Q: What surface of the target does the binder cover?

A: The binder, a nanobody, lies across loops of a cupin domain-containing protein from Alphaproteobacteria, where aromatic side chains and a proline sit among charged residues. All structures and outcomes here come from computational prediction, and no binding has been measured.

Q: The sequences are numbered sequentially along each chain, with no antibody numbering scheme.

Target: MSKVNLAQKLALFDSHWDPKVIADYNGNDIMVVKFVGEFPFHKHEETDDFFLILEGEVILDQEGGHSITLGVGELCVIPRGIVHRPRAEHEAKVLLIEPHGIANSGDGNENMAAPKDWI

Starting nanobody: QVQLQESGGGLVQAGGSLRLSCAVSGSNFRIIFNGWYRQAPGKQREFVASIWGLGVRDYRDSVKGRFTISRDNAKNTVYLQMNSLKPEDTAVYYCNAFVLLLDVSGTAKRYWGQGTQVTVSS

Predicted complex (target, then binder):
């Protein structure tokens, strides 16, 4: 067993919208990521999205106009099939949890980015 | 600079098919996400389809089974194959690319094309 310090892991990278895997738990990746600006509206067919705010503020927009705002220590689970986008006016630090095996593409695409990097 | 160019729109009869293309050009970038969006007159722009990560594909419910997103990595081009078109699919279709700029400390930016008109006649 090994301890993970979130602040130390977050200090290892500066890129945004670029999740970094920090632990494996019951077939899930636990990741940290930095948000600033707006991710595009998107959905997931097979999995829910999990967002826990470590620093800053994140707004989650649902297509159609509904939005929620999350601050430090707050979390949200977005059900699969919901078209949504996260955004942050200032840099926010977020913990994500995502099941393994959902990212199987068959594409082999070097230019399709956001591969999961362990740190 | 990153640029997006859509093509392949046009007029088609209901039940017909079209294939939209979106070529992403430029230097020193890595694509995080490609998506297709559409906007009909008087309506909000809406999500249609996306491909991201290791090629995860997702679709708006109303187009699932009829539309297919795909990507040609050698050409940095994303496609939207639209089958069984309905008058309700009439809109301007916009390509989106969300990229990391490799020459700027991990900055991510969103780029839109100018749009391509798709008109489905009854």
């Amino acid at each position: 067993m090994s301890k993970v310090n979130l602040a130390q892991k977050l200090a290892l990278f500066d890129s945004h919208w670029d999740p970094k895997v920090i632990a494996d738990y019951n077939g899930n990746d636990i990741m940290v990521v930095k948000f600033v600006g707006e991710f595009p509206f998107h959905k997931h067919e097979e999995t829910d999205d999990f967002f826990l705010i470590l620093e800053g503020e994140v707004i989650l927009d649902q297509e159609g106009g509904h939005s929620i705002t999350l601050g430090v220590g707050e979390l949200c689970v977005i059900p699969r099939g919901i078209v949504h986008r996260p955004r942050a006016e200032h840099e926010a630090k977020v913990l994500l949890i995502e099941p393994h095996g959902i990212a199987n593409s068959g594409d082999g695409n070097e230019n399709m980015a956001a591969p999961k990097d362990w740190i | 600079q990153v640029q997006l160019q859509e093509s392949g729109g046009g007029l088609v009869q209901a039940g017909g098919s079209l294939r939209l293309s979106c070529a992403v050009s430029g230097s020193n970038f890595r694509i995080i996400f490609n998506g297709w969006y559409r906007q009909a007159p008087g309506k909000q722009r809406e999500f249609v389809a996306s491909i991201w990560g290791l090629g995860v594909r997702d679709y708006r419910d109303s187009v699932k089974g009829r539309f297919t997103i795909s990507r040609d990595n050698a050409k940095n081009t994303v496609y939207l194959q639209m089958n069984s078109l309905k008058p309700e699919d009439t809109a301007v279709y916009y390509c989106n690319a969300f990229v990391l700029l490799l020459d700027v400390s991990g900055t991510a930016k969103r780029y839109w094309g100018q749009g391509t008109q798709v008109t489905v006649s009854s």

What does Val56Asn with Asp58Phe do?

A: The pair is predicted to impair binding. Both positions are in CDR2. In the starting design, Val56 only grazes the target's Ile102 and Ala103, while Asp58 rests against its Lys43 and His44 and hydrogen-bonds to the Glu45 backbone. A phenylalanine side chain cannot make that bond, which may matter, but the variant has no reliable placement on the target to confirm it.

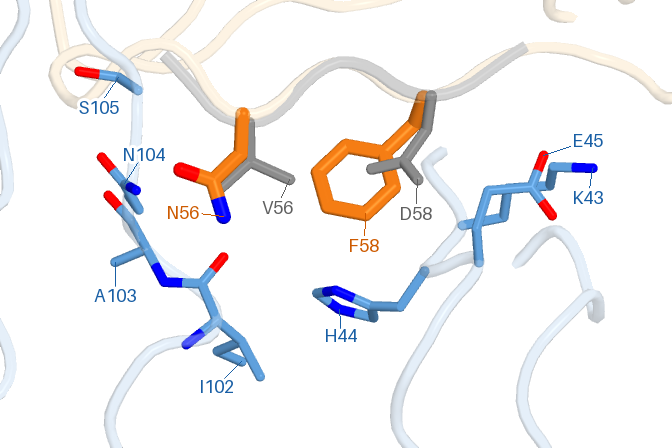
Asp58Phe and Val56Asn are laid onto the earlier pose, with old side chains gray, new ones orange and target residues, including Lys43, Glu45 and Ile102, blue. Only one of the repeated predictions is pictured each time, with dashes for its possible hydrogen bonds; the text follows the consensus of the predictions, so the two can differ.

Q: How about Asp58Asn with Phe98Met?

A: This design is predicted to bind more weakly than the start. Phe98, in CDR3, lies against the target's Trp17, Phe39 and Pro40, a natural setting for an aromatic ring. Methionine is hydrophobic but lacks that flat face, and asparagine removes the charge at 58 beside the target's Lys43. The pose becomes uncertain, and either mutation could be responsible.

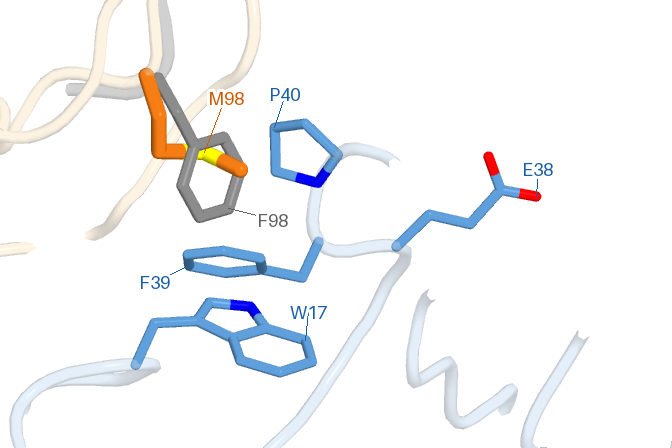
Phe98Met is overlaid on the earlier pose beside the target's Trp17, Phe39 and Pro40.

Q: And Arg57Ala with Ala108Val?

A: Together they are expected to hurt. Arg57 in CDR2 just brushes the target's Ser105 and Asp107, and Ala108 in CDR3 sits against its Trp17. A branched valine might crowd the tryptophan, but without a dependable pose that is only a guess.

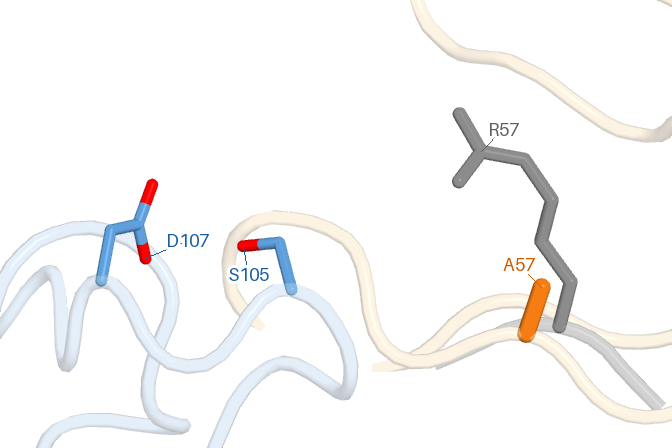
Arg57Ala is shown with the target's Ser105 and Asp107.

Q: What happens with Ile32Arg and Asp58Thr?

A: The combination is expected to reduce affinity. Ile32 in CDR1 lightly touches the target's Trp17 and Phe39, so arginine may bring a charge to a nonpolar patch. Threonine meanwhile removes the acid at 58. The model cannot place this variant with confidence, and the starting design remains the running best.

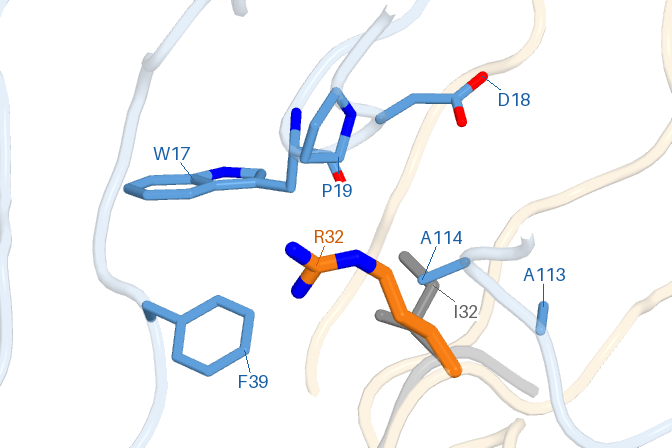
Ile32Arg is superimposed on the earlier pose near the target's Trp17, Asp18 and Phe39.

Q: What about Leu54Asn with Arg110Tyr?

A: These mutations are predicted to improve binding, and both are carried forward. In CDR2, Leu54 lies against the target's Ala103, whereas Asn54 only skims Asn104. In CDR3, Arg110 forms a salt bridge with the target's Glu38 and touches Pro40, but it is also near the positive Arg85. Tyrosine gives up the bridge and rests against Glu38. Relief of the repulsion could explain the gain, though neither mutation appears alone.

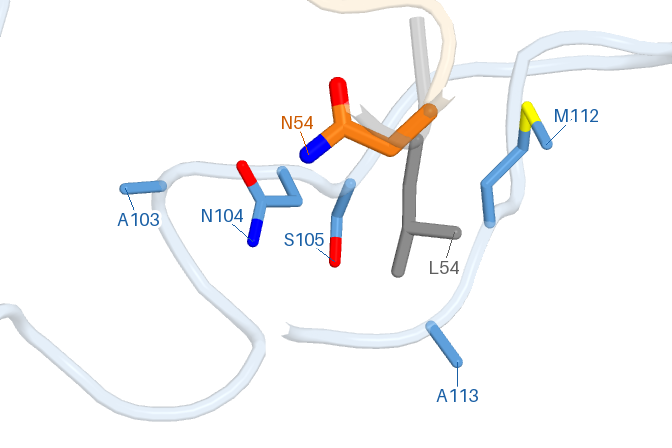
Leu54Asn is shown with the target's Ala103, Asn104 and Ala113.

Q: How does Trp52Tyr with Asp58Tyr compare with that running best?

A: It is predicted to impair binding severely. Trp52 in CDR2 spreads across the target's Phe39, His42 and His44, and the smaller tyrosine ring would probably cover less of them. The other tyrosine displaces the aspartate that bonds to the target's Glu45 backbone. No trustworthy pose emerges to separate these effects.

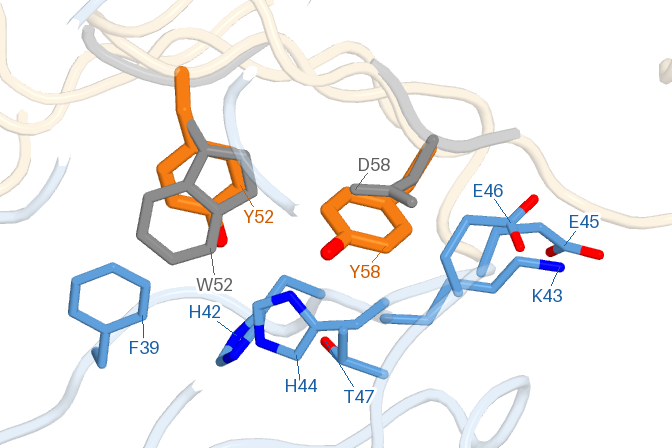
Asp58Tyr and Trp52Tyr are laid onto the earlier pose with the target's Phe39, His42, Lys43, His44 and Glu45.

Q: What comes of Asn54Lys with Phe98Trp?

A: Weaker binding is predicted. In place of asparagine's light touch, Lys54 forms a salt bridge with the target's Glu98 but also approaches its like-charged Lys116. The binder's Trp98 meets Trp17, Phe39 and Pro40, just as phenylalanine does. Repulsion or a poorer fit of the larger ring could be the cost, but the contacts do not settle it.

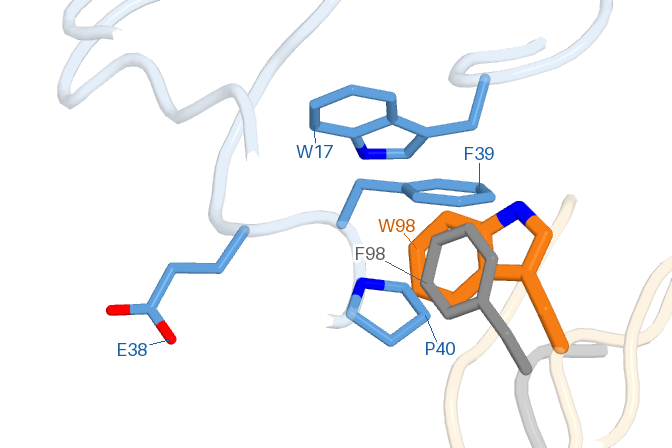
Phe98Trp is shown against the target's Trp17, Phe39 and Pro40.

Q: And Phe98Arg by itself?

A: That is expected to reduce affinity sharply. The ring that lies against the target's Trp17, Phe39 and Pro40 gives way to a flexible, charged chain, and the binder no longer has a well-defined position. As a single mutation, it points directly to position 98, probably because this patch favors a nonpolar ring.

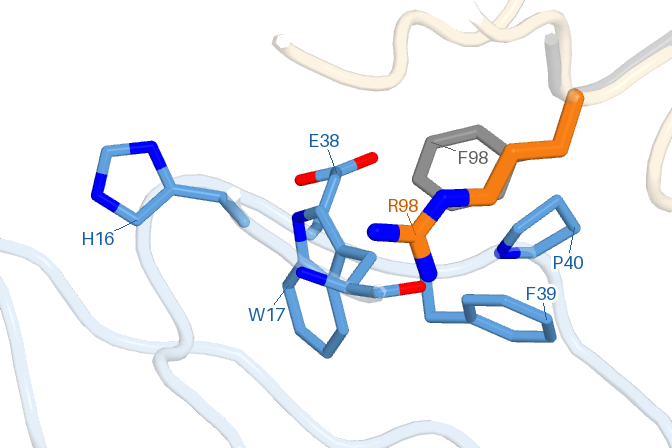
Phe98Arg is overlaid on the earlier pose near the target's Trp17, Glu38, Phe39 and Pro40.

Q: What does Tyr59Leu with Phe98Tyr do?

A: This design is predicted to bind much more weakly. Tyr59 in CDR2 hydrogen-bonds to the target's Lys43 through its own backbone, which leucine could in principle also do. Tyrosine at 98 adds a hydroxyl that may be hard to accommodate among the target's Trp17, Phe39 and Pro40. The pose is unreliable, so the cause stays open.

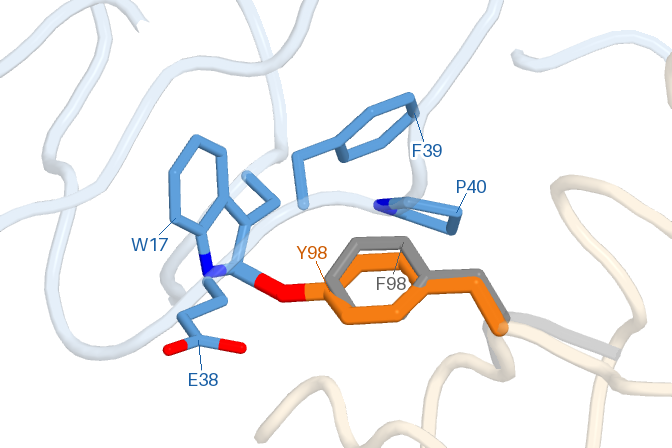
Phe98Tyr is shown with the target's Trp17, Phe39 and Pro40.

Q: How does Arg57Asn fare?

A: It is predicted to leave binding about the same. Neither side chain at 57 holds a lasting contact with the target, which probably explains the tolerance. A hydrogen bond appears between the binder's Phe29 backbone and the target's Asn111, without evident benefit. The mutation is not kept.

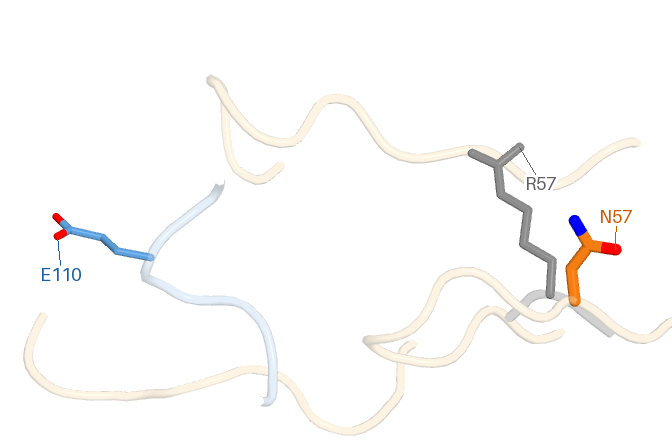
Arg57Asn is shown with the target's Glu110.

Q: What about Leu100Arg?

A: It is expected to enhance affinity greatly, and this design becomes the running best. Leu100 in CDR3 scarcely reaches the target's His16. Arginine hydrogen-bonds to the backbone of His16 and Trp17, lies along Asp18 and forms a salt bridge with it. Its long, positive side chain seems well matched to a loop offering backbone oxygens beside an acid.

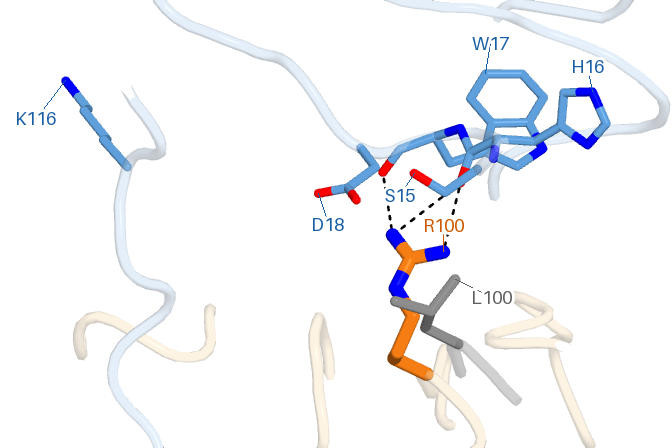
Leu100Arg is shown with the target's His16, Trp17 and Asp18.

Q: And Gly53Arg with Tyr110Gly?

A: The pair is expected to help, so both mutations are carried forward. Gly53 in CDR2 shares a backbone hydrogen bond with the target's Ala113, and Tyr110 by now hydrogen-bonds to its Glu38 and rests on Glu38 and Pro40. Neither replacement keeps a stable target contact. Elsewhere, the binder's Phe33 regains contact with the target's Phe39, and its Gly106 regains a backbone bond with His16. The loops may settle better, but the local contacts do not explain the gain, and neither mutation can be credited alone.

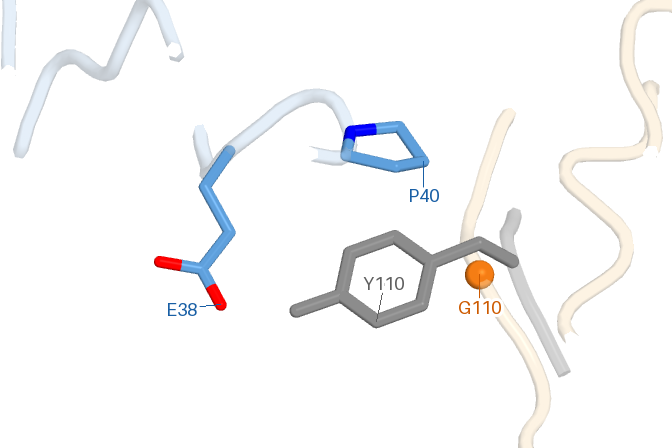
Tyr110Gly is shown with the target's Glu38 and Pro40.

Q: What does Asn54Gly do?

A: Little change in binding is predicted. Asn54 now rests against the target's Ala113, and glycine gives up that contact, which suggests it contributes little. The running best keeps asparagine.

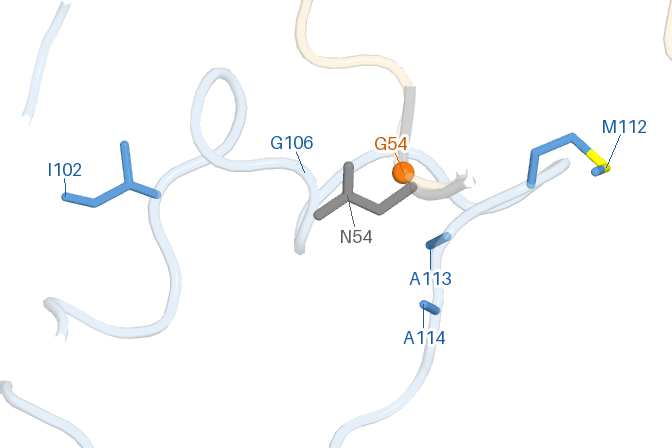
Asn54Gly is shown near the target's Ile102, Met112 and Ala113.

Q: How about Asp58Tyr with Phe98Gln?

A: These mutations are predicted to impair binding. The pose shifts, and Tyr58 spreads over the target's Lys43 through Glu46, hydrogen-bonding to Glu46 and Glu110. It escapes aspartate's closeness to the negative Glu45 but loses the bond to that residue's backbone. Gln98 keeps the target's Phe39 and Pro40 and loses Trp17.

The binder's Arg100 picks up a salt bridge to Asp18 that the running best lacks. Bonds to the target's His16 backbone pass from the binder's Arg100 and Gly106 to its Thr107 and Ala108. The new contacts apparently do not make up for those lost.

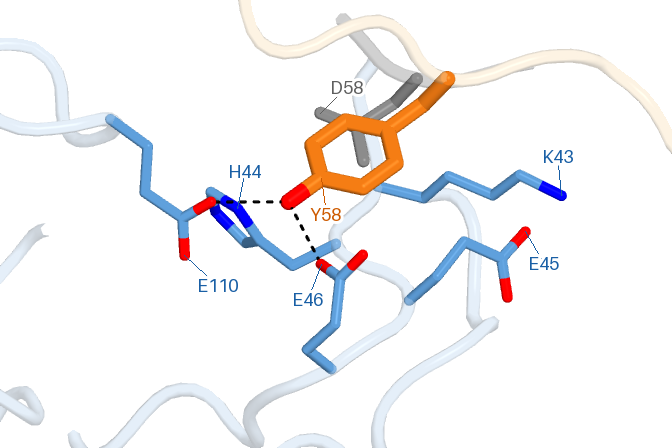
Asp58Tyr is shown with the target's Lys43, His44, Glu45, Glu46 and Glu110.

Q: And Val56Ala?

A: Predicted binding is essentially unchanged. Val56 lies against the target's Asn104, while alanine only grazes Ala103 and Asn104. The binder's Lys64 also no longer sits close to the target's like-charged Lys43. These differences seem to be small or to cancel, and valine stays.

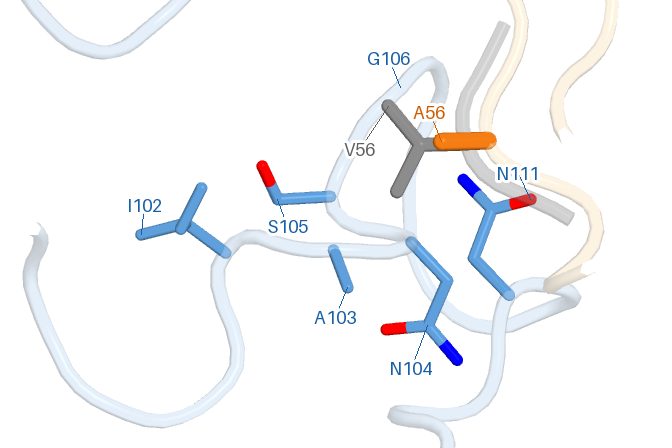
Val56Ala is shown with the target's Ile102, Ala103 and Asn104.

Q: Which design is best overall?

A: The one carrying Gly53Arg, Leu54Asn, Leu100Arg and Arg110Gly. It is predicted to bind far more tightly than the start, and its interface is modelled with confidence.

Final nanobody: QVQLQESGGGLVQAGGSLRLSCAVSGSNFRIIFNGWYRQAPGKQREFVASIWRNGVRDYRDSVKGRFTISRDNAKNTVYLQMNSLKPEDTAVYYCNAFVRLLDVSGTAKGYWGQGTQVTVSS

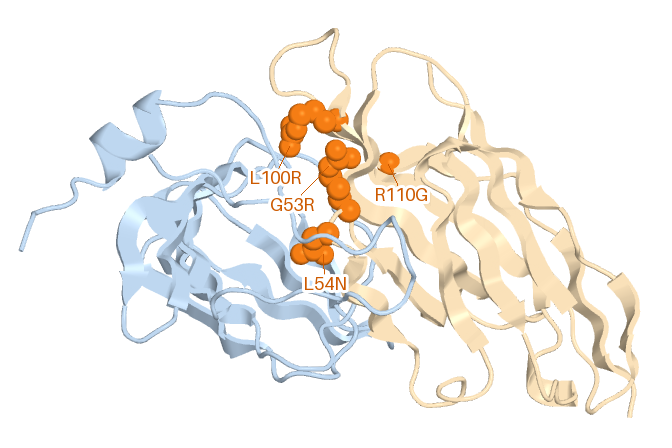
The final complex has the target in pale blue, the binder in pale orange and the side chains that differ from the start as orange spheres.

Q: What does this target want from a binder?

A: The predictions favor aromatic side chains over the target's Trp17, Phe39, Pro40, His42 and His44, supplied by the binder's Phe33, Trp52 and Phe98. Beside that patch they favor arginine at binder position 100, reaching the target's His16 to Asp18, which is the clearest gain from a single mutation.

They also favor keeping Asp58 against the target's Lys43 and Glu45 backbone. Every design that replaces it is expected to lose affinity, although each has a second mutation. The framework contributes too, though it is never varied: Tyr37 bonds to the target's Phe41 backbone, Phe47 covers its His42, Lys43 and Val83, and Arg60, Asp61, Lys64 and Arg71 pair with its Glu63, Lys43, Glu45 and Glu110, respectively.

Binder positions 54, 56 and 57 tolerate glycine, alanine and asparagine, respectively, and 110 appears to need no side-chain contact. The predictions argue most directly against arginine at 98, and no design with another substitute there, even an aromatic one, matches its parent. They also caution against trading the aromatic core for extra contacts at its edge.